# Designing a minibinder for an HTH rpiR-type domain

The target is an HTH rpiR-type domain-containing protein from Bacillales.

Target sequence: MTLNEQIKAKYIRLSKGQKIVAQYIIKQPKKITTESIARISEEIGVSESTIVRFCYAIDVNGFAALQERLRQDLKNPQVQQVESVLW

Starting minibinder: MSLLENGENLSERELAIFDRVYEEEKQALRRRFGGLSDRDIQRLFEALWPRIAARIEREMRAQ

Predicted complex (target, then binder):
């Protein structure tokens, strides 16, 4: 299961701030893998704690783990292309 | 952790406690390990998450 599939499965029940995090990951996946949690928090206007709660809400064990999962998904362009079309 | 199971339903009071403890614990790590990168500080924070989450839950239950 890709990270985008995990996000999609939980999306409707995410808080407003967590939905902002979800949308940013889908639109800017490479940025997520390279930027610190503090920079993302500043850029999208949600607290770092909201980003952490988002990770656990989608069954990912923290932001560093989320970055690694996303790096792995980005190595497979077919998976990324399908997810972008469906979302 | 019960926070992970019900995190999206936190009250404003509970969110404020979560945010405060999150920042306090991150700052304590930055002070103690000032030579580490932001990425390494985040990894340490996440390794300590069970303890930090337990503190958050205790403070939410305290009045």
């Amino acid at each position: 299961m890709t990270l985008n599939e995990q996000i999609k499965a939980k999306y409707i029940r995410l808080s407003k701030g967590q939905k902002i995090v979800a949308q940013y990951i889908i639109k800017q996946p490479k940025k997520i893998t390279t930027e610190s949690i503090a920079r993302i928090s500043e850029e999208i206007g949600v607290s770092e704690s909201t980003i952490v709660r988002f990770c656990y809400a989608i069954d990912v064990n923290g932001f560093a783990a989320l970055q690694e999962r996303l790096r792995q998904d980005l190595k497979n362009p077919q998976v990324q292309q399908v997810e972008s079309v469906l979302w | 952790m019960s926070l992970l199971e019900n995190g999206e339903n936190l009250s404003e009071r509970e969110l404020a406690i979560f945010d405060r403890v999150y920042e306090e614990e991150k700052q304590a790590l930055r002070r103690r390990f000032g030579g580490l990168s932001d990425r390494d500080i985040q990894r340490l924070f996440e390794a300590l998450w069970p303890r930090i989450a337990a503190r958050i839950e205790r403070e939410m239950r305290a009045q």

All structures and binding effects here are predicted by computation, and none has been measured.

## The binder's opening loop and first helix

Binder L10, in the opening loop, grazes the target's R53. Is L10->F expected to gain, keep or lose binding?

Prediction: Likely to keep it. Phenylalanine rests more fully against R53, to no clear benefit. The starting design remains the incumbent, the best so far and the basis for the next step.

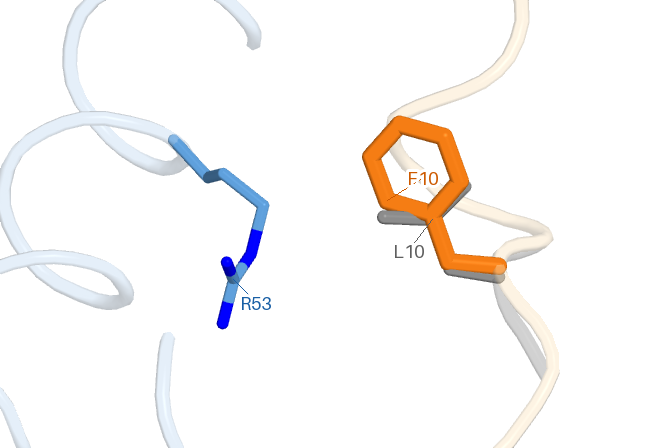
L10->F beside the target's R53, with the old side chain gray, the new one orange and target residues blue. Each close-up shows one of several predicted models, with close polar atoms joined by dashes; some don't hold up in repeat predictions, and the text doesn't count them.

On the binder's first helix, F18 lies against the target's S49 and R53. How would you characterise the impact of F18->Y on the bound state?

Prediction: It is destabilised. Tyrosine keeps both contacts, while binder R30 gains a salt bridge to the target's E48 and binder L4 leaves the target's Y56. The added hydroxyl may be awkward to accommodate here. F18 stays.

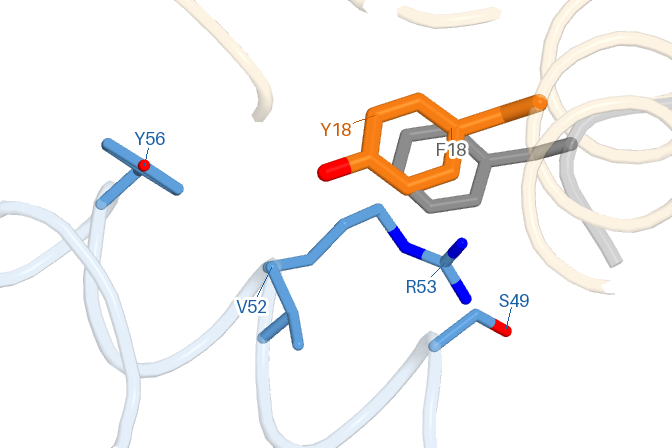
F18->Y with the target's S49, V52, R53 and Y56.

On the same helix, D19 hydrogen-bonds to the target's S49 and forms a salt bridge with its R53, while binder K26 pairs with the target's E48. Is binding better after D19->S + K26->H?

Prediction: No, it is far worse, and the binder cannot be placed reliably. Removing two charge pairs is a plausible cause, though this step cannot divide the blame. Neither mutation is kept.

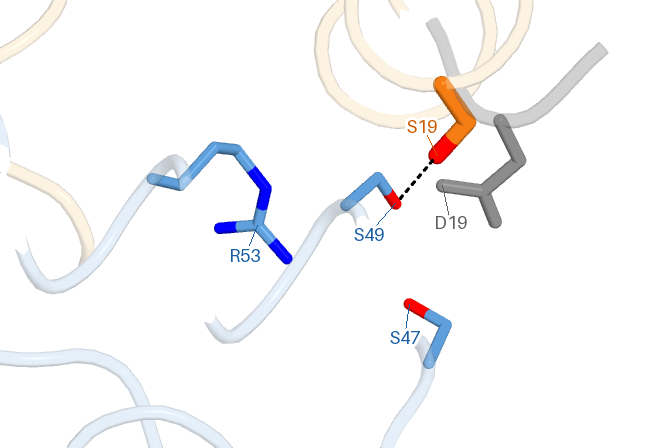
D19->S with the target's S47, S49 and R53.

Back in the loop, G7 only brushes the target's R53. Is G7->I worth synthesizing if the goal is tighter binding?

Prediction: Yes, it probably binds better. Isoleucine reaches the target's R53, Y56 and A57, likely covering nonpolar surface that glycine leaves open. Elsewhere, binder R30 pairs with the target's E48, binder R39 hydrogen-bonds to the backbone of the target's T34, and binder W49 trades its contact with the target's V52 for a hydrogen bond to its Y56. This variant becomes the incumbent.

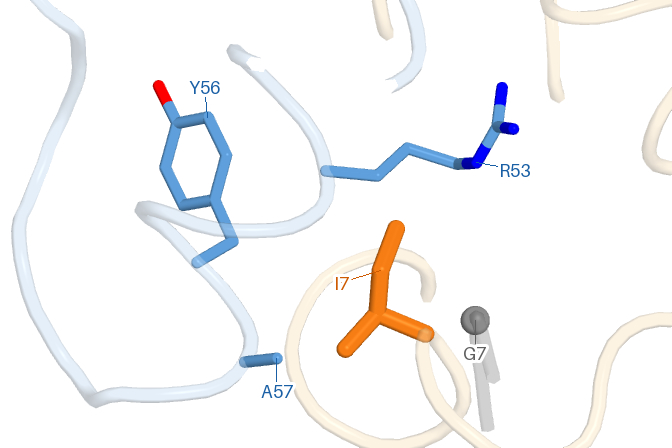
G7->I with the target's R53, Y56 and A57.

## Around the target's S49 and R53

In this incumbent, loop residue L10 has no lasting contact with the target. If L10->E were made, would binding suffer?

Prediction: Yes, severely, and no dependable bound arrangement emerges. Direct contacts do not explain this. Since phenylalanine is tolerated earlier, a nonpolar residue here may help organise the loop. L10 stays.

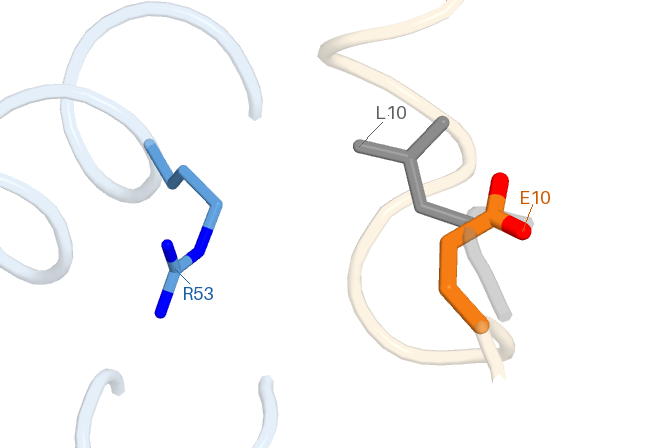
L10->E near the target's R53.

On the first helix, L15 leans on the target's R53, while D19 holds both that arginine and the target's S49. Should we expect L15->V + D19->N to gain, keep or lose binding?

Prediction: Likely to lose binding. The shorter valine hardly reaches R53, and neutral asparagine keeps the hydrogen bond to S49 but loses the salt bridge. Either could contribute, and the pair is dropped.

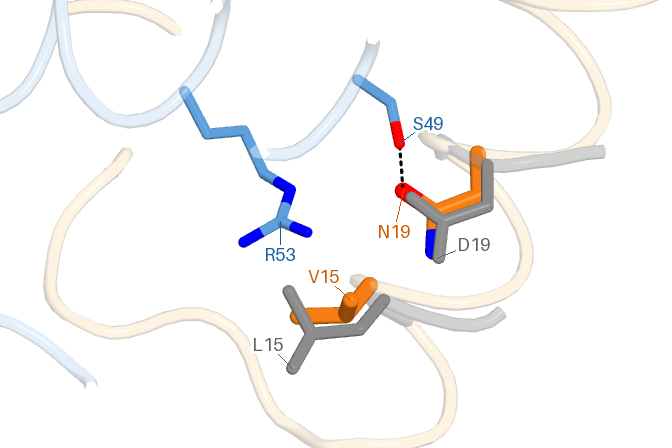
L15->V + D19->N with the target's S49 and R53.

Loop residue E8 skims the target's R13, and D19 still links the first helix to the target's S49 and R53. What does E8->A + D19->V do to the bound state?

Prediction: It is greatly destabilised, leaving the binder's position uncertain. Valine can supply neither of aspartate's polar interactions, which makes it a suspect, but alanine's share is unknown. The incumbent stands.

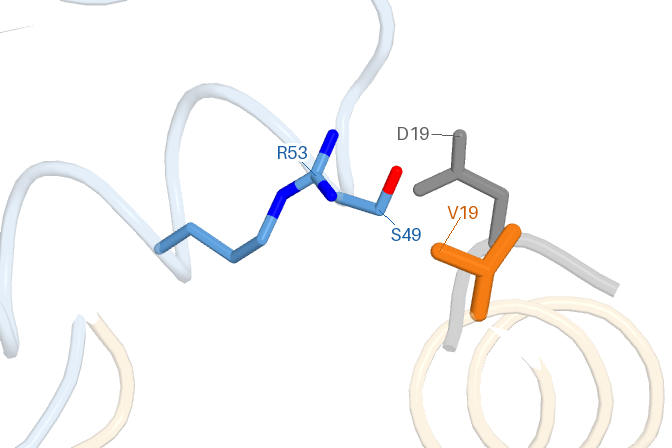
D19->V with the target's S49 and R53.

One helical turn along, binder Y22 hydrogen-bonds to the target's E48 and lies across its E48, S49 and V52. Does Y22->S make binding better?

Prediction: No, it makes it worse. Serine retains only a faint touch on S49. Binder F18 also loses S49, although binder F45 picks up V52. Serine has a hydroxyl too, so the ring's reach and surface probably matter. Y22 stays.

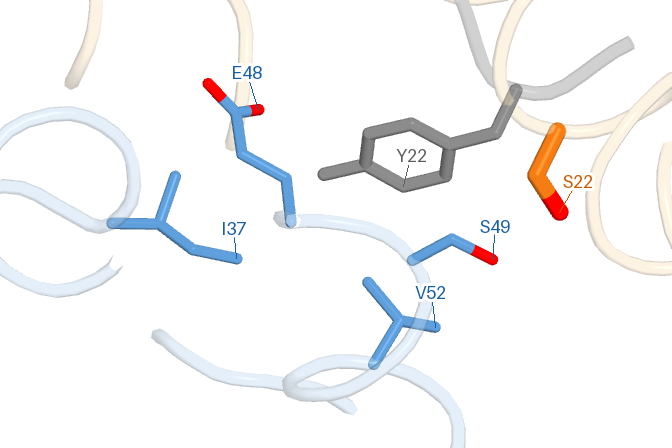
Y22->S with the target's I37, E48, S49 and V52.

Binder L15 sits against the target's R53. Would L15->F be worth making for tighter binding?

Prediction: No, it probably binds worse. Phenylalanine still meets R53, so the contacts offer no clear explanation, though a rigid ring may fit less comfortably than leucine. L15 is retained.

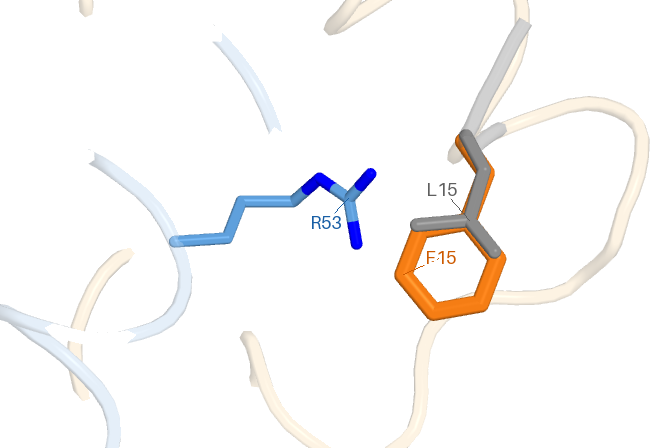
L15->F beside the target's R53.

Binder E8 lightly touches the target's R13, while binder Y22 covers the target's E48, S49 and V52. Would binding suffer from E8->Y + Y22->E?

Prediction: Yes, badly, with no trustworthy placement of the binder. Glutamate at 22 removes the ring and would bring a negative charge toward E48. That fits the serine result, but E8->Y may also contribute. Both are discarded.

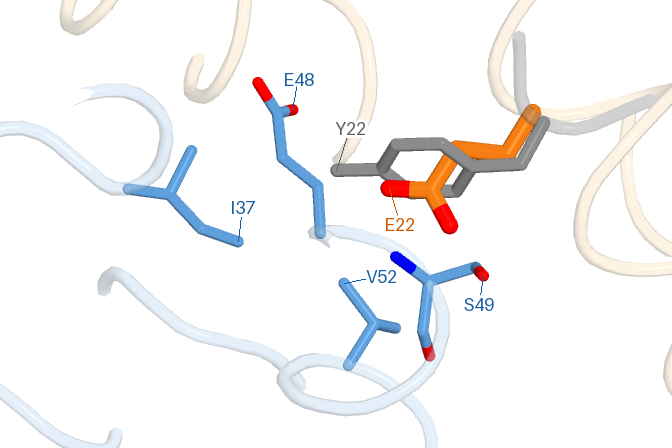
Y22->E, laid onto the earlier design's pose, with the target's I37, E48, S49 and V52.

Consider again binder D19, with its hydrogen bond to the target's S49 and salt bridge to its R53. Is D19->N alone likely to gain, keep or lose binding?

Prediction: Likely to lose binding. The hydrogen bond survives, the salt bridge goes, and binder R39 ends up near the target's like-charged R71. Asparagine is almost the same shape as aspartate, so the charge appears to matter. This mutation could also account for the loss seen alongside L15->V. D19 stays.

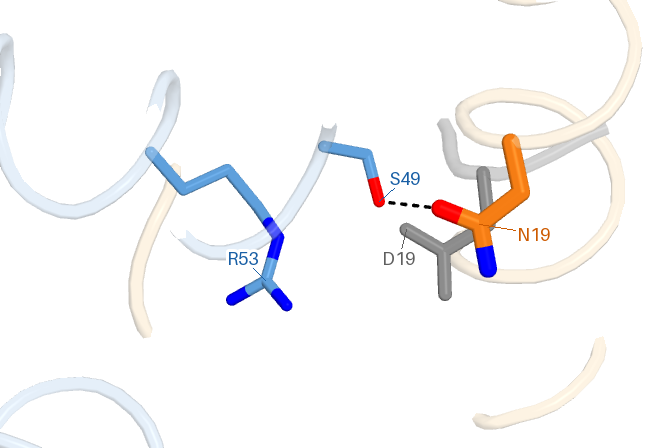
D19->N with the target's S49 and R53.

With D19 still engaging the target's S49 and R53, how would you describe the effect of D19->Y on the bound state?

Prediction: It is strongly destabilised, and no convincing complex forms. Tyrosine lacks the charge and is much bulkier, which may be why it fares worse than asparagine. The incumbent is unchanged.

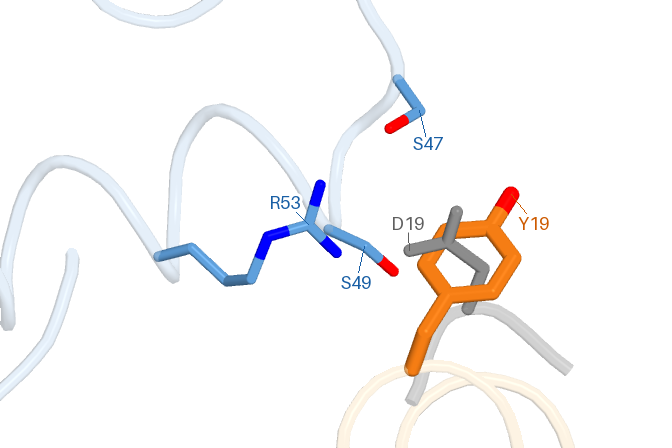
D19->Y with the target's S47, S49 and R53.

## The margins of the interface

In the loop, E8 makes slight contact with the target's R13, and on the first helix K26 forms a salt bridge with the target's E48. Is binding better after E8->D + K26->M?

Prediction: Yes, far better. Yet aspartate only grazes the target's R13 and A57, and methionine finds no consistent partner. On the second helix, binder D38, Q42 and E46 gain contacts with the target's S36, F63 and N61 respectively, while the hydrogen bonds from binder R39 and W49 disappear. The binder may be seated differently, but local contacts do not explain the gain. Both mutations enter the new incumbent.

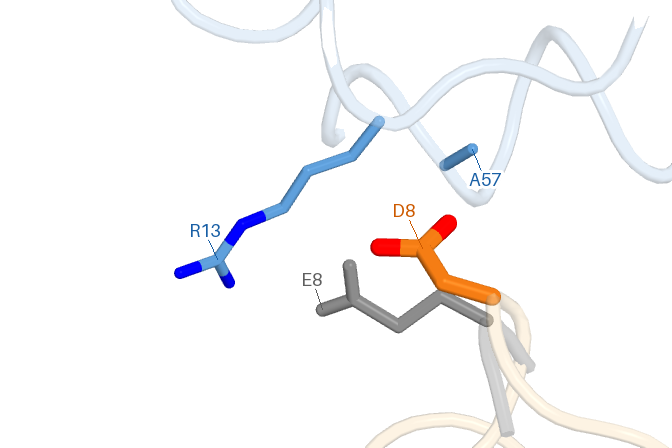
E8->D with the target's R13 and A57.

Binder M60, near the end of the second helix, makes no regular contact with the target. Does M60->I merit synthesis if we want tighter binding?

Prediction: Probably not, as binding looks unchanged. Isoleucine also stays clear of the target, so this nonpolar exchange has little to act on. M60 stays.

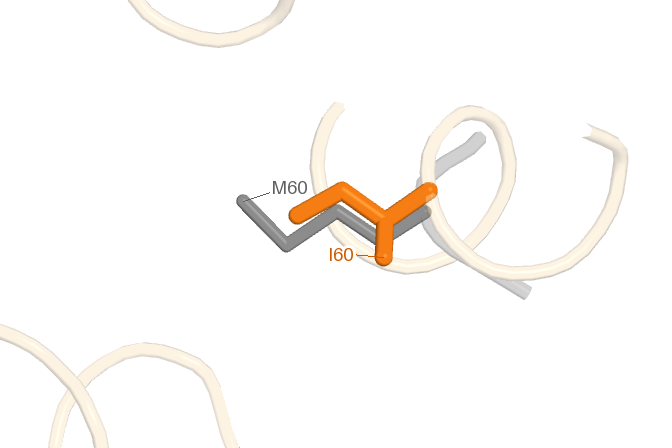
M60->I, with no target residue close enough to be drawn.

## The second helix near the target's S36 and I37

Early in the second helix, binder D38 sits against the target's S36 and hydrogen-bonds to it. If D38->Y were made, would binding suffer?

Prediction: Yes, greatly. Tyrosine touches the target's S36 and A38, but the hydrogen bond is gone. Either that loss or crowding by the large ring could be responsible. D38 is kept.

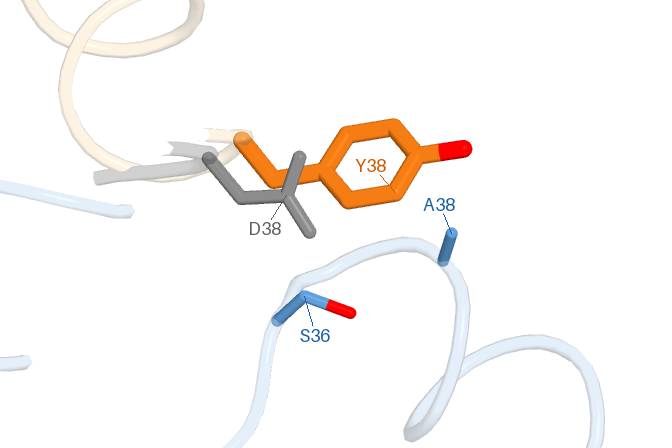
D38->Y with the target's S36 and A38.

Starting from the same aspartate, bonded to the target's S36, would you expect D38->P to gain, keep or lose binding?

Prediction: Likely to keep it. Proline, often comfortable at the start of a helix, rests on S36 without the hydrogen bond. That bond therefore seems dispensable, and bulk becomes the likelier explanation for tyrosine's result. With no clear gain, the incumbent holds.

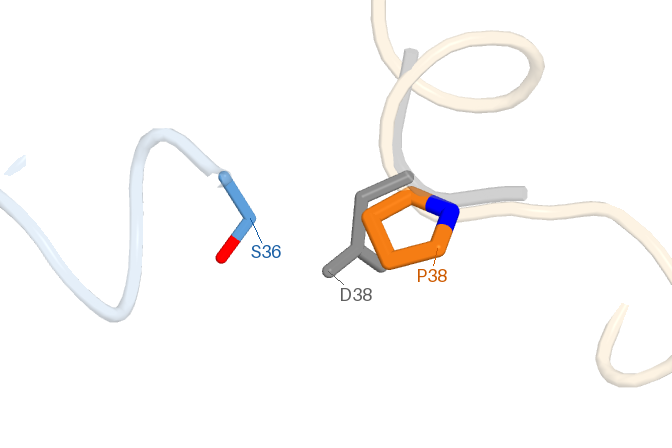
D38->P beside the target's S36.

A turn further on, binder Q42 nestles against the target's I37 and F63. How does Q42->E affect the bound state?

Prediction: It is essentially unaltered. Glutamate keeps both contacts and adds a hydrogen bond to the backbone of I37. The cost of drawing a charged group away from water may offset that bond. Q42 stays.

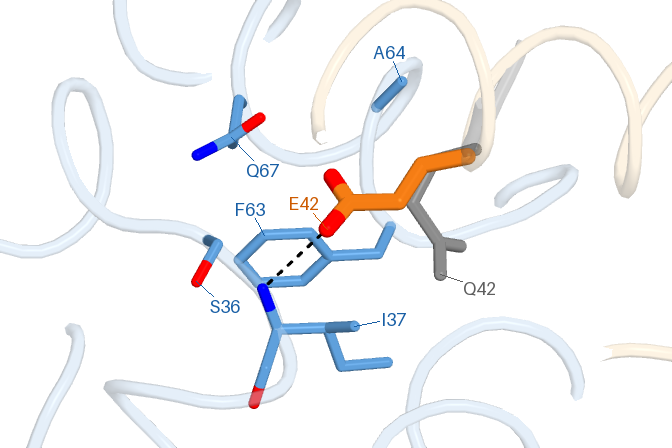
Q42->E with the target's S36, I37, F63, A64 and Q67.

## The loop beside the target's R13 and A57

Binder D8 just reaches the target's R13 and A57. Is binding any better after D8->E?

Prediction: No, it is about the same. The longer side chain settles against A57, and D8 remains in the incumbent. This variant also restores the original glutamate while keeping M26, which suggests that K26->M supplies most of the earlier large gain. Binder R30 can pair with the target's E48 too, perhaps making the lysine redundant, although that alone would not explain an improvement.

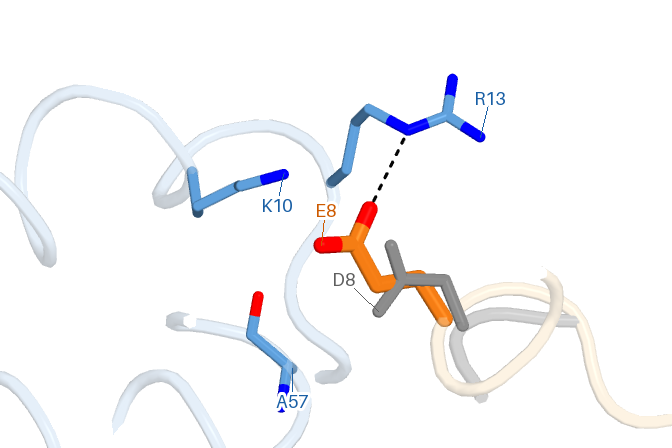
D8->E with the target's K10, R13 and A57.

With D8 still only skimming the target's R13 and A57, is D8->L worth synthesizing for tighter binding?

Prediction: Yes, it probably binds better. Leucine fits against the target's R13, L14 and A57. Despite the arginine's charge, this patch seems to favor a nonpolar partner, which can lie along the arginine's carbon chain and the two nonpolar neighbours. This variant becomes the incumbent.

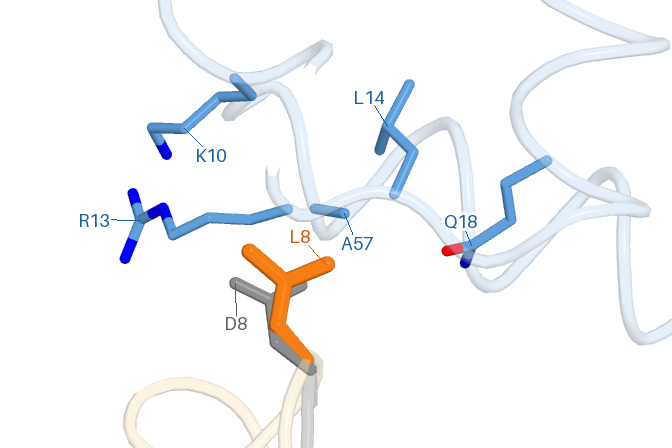
D8->L with the target's K10, R13, L14, Q18 and A57.

## What this target wants from a binder

The best design overall carries G7->I + E8->L + K26->M. It is predicted to bind far better than the starting design, and its interface is modelled with confidence.

Final minibinder: MSLLENILNLSERELAIFDRVYEEEMQALRRRFGGLSDRDIQRLFEALWPRIAARIEREMRAQ

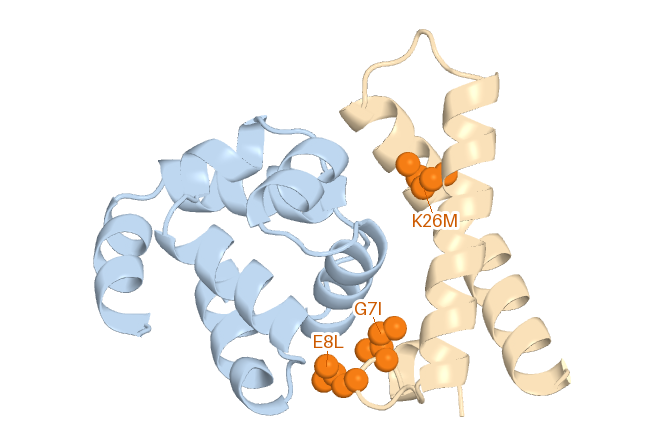
The final complex, with the target pale blue, the binder pale orange and side chains that differ from the start shown as orange spheres.

On the first helix, the predictions favor aspartate at 19, offering a negative charge to the target's R53 and a hydrogen bond to its S49. Around it, binder L15 and F18 flank that arginine, and binder Y22 spans the target's E48, S49 and V52. At 26, methionine is preferred to lysine, with binder R30 supplying the salt bridge to E48.

In the loop, they favor branched nonpolar side chains: I7 against the target's R53, Y56 and A57, and L8 against its R13, L14 and A57. Position 10 seems to need a nonpolar residue even without steady target contact.

On the second helix, they favor a compact residue at 38 and accept glutamine or glutamate at 42. Binder E46 hydrogen-bonds to the backbone of the target's F63, A64 and A65, binder F45 meets the target's V52, and binder W49 joins L4 on the target's Y56. Those four binder residues are never mutated, so their preferences remain untested.

The predictions argue against removing the charge at 19 or the ring at 22, putting glutamate at 10, and using phenylalanine at 15 or tyrosine at 18 or 38. They also caution against judging a mutation by one interaction, since an added hydrogen bond can bring no predicted benefit and a design can improve while giving up a salt bridge.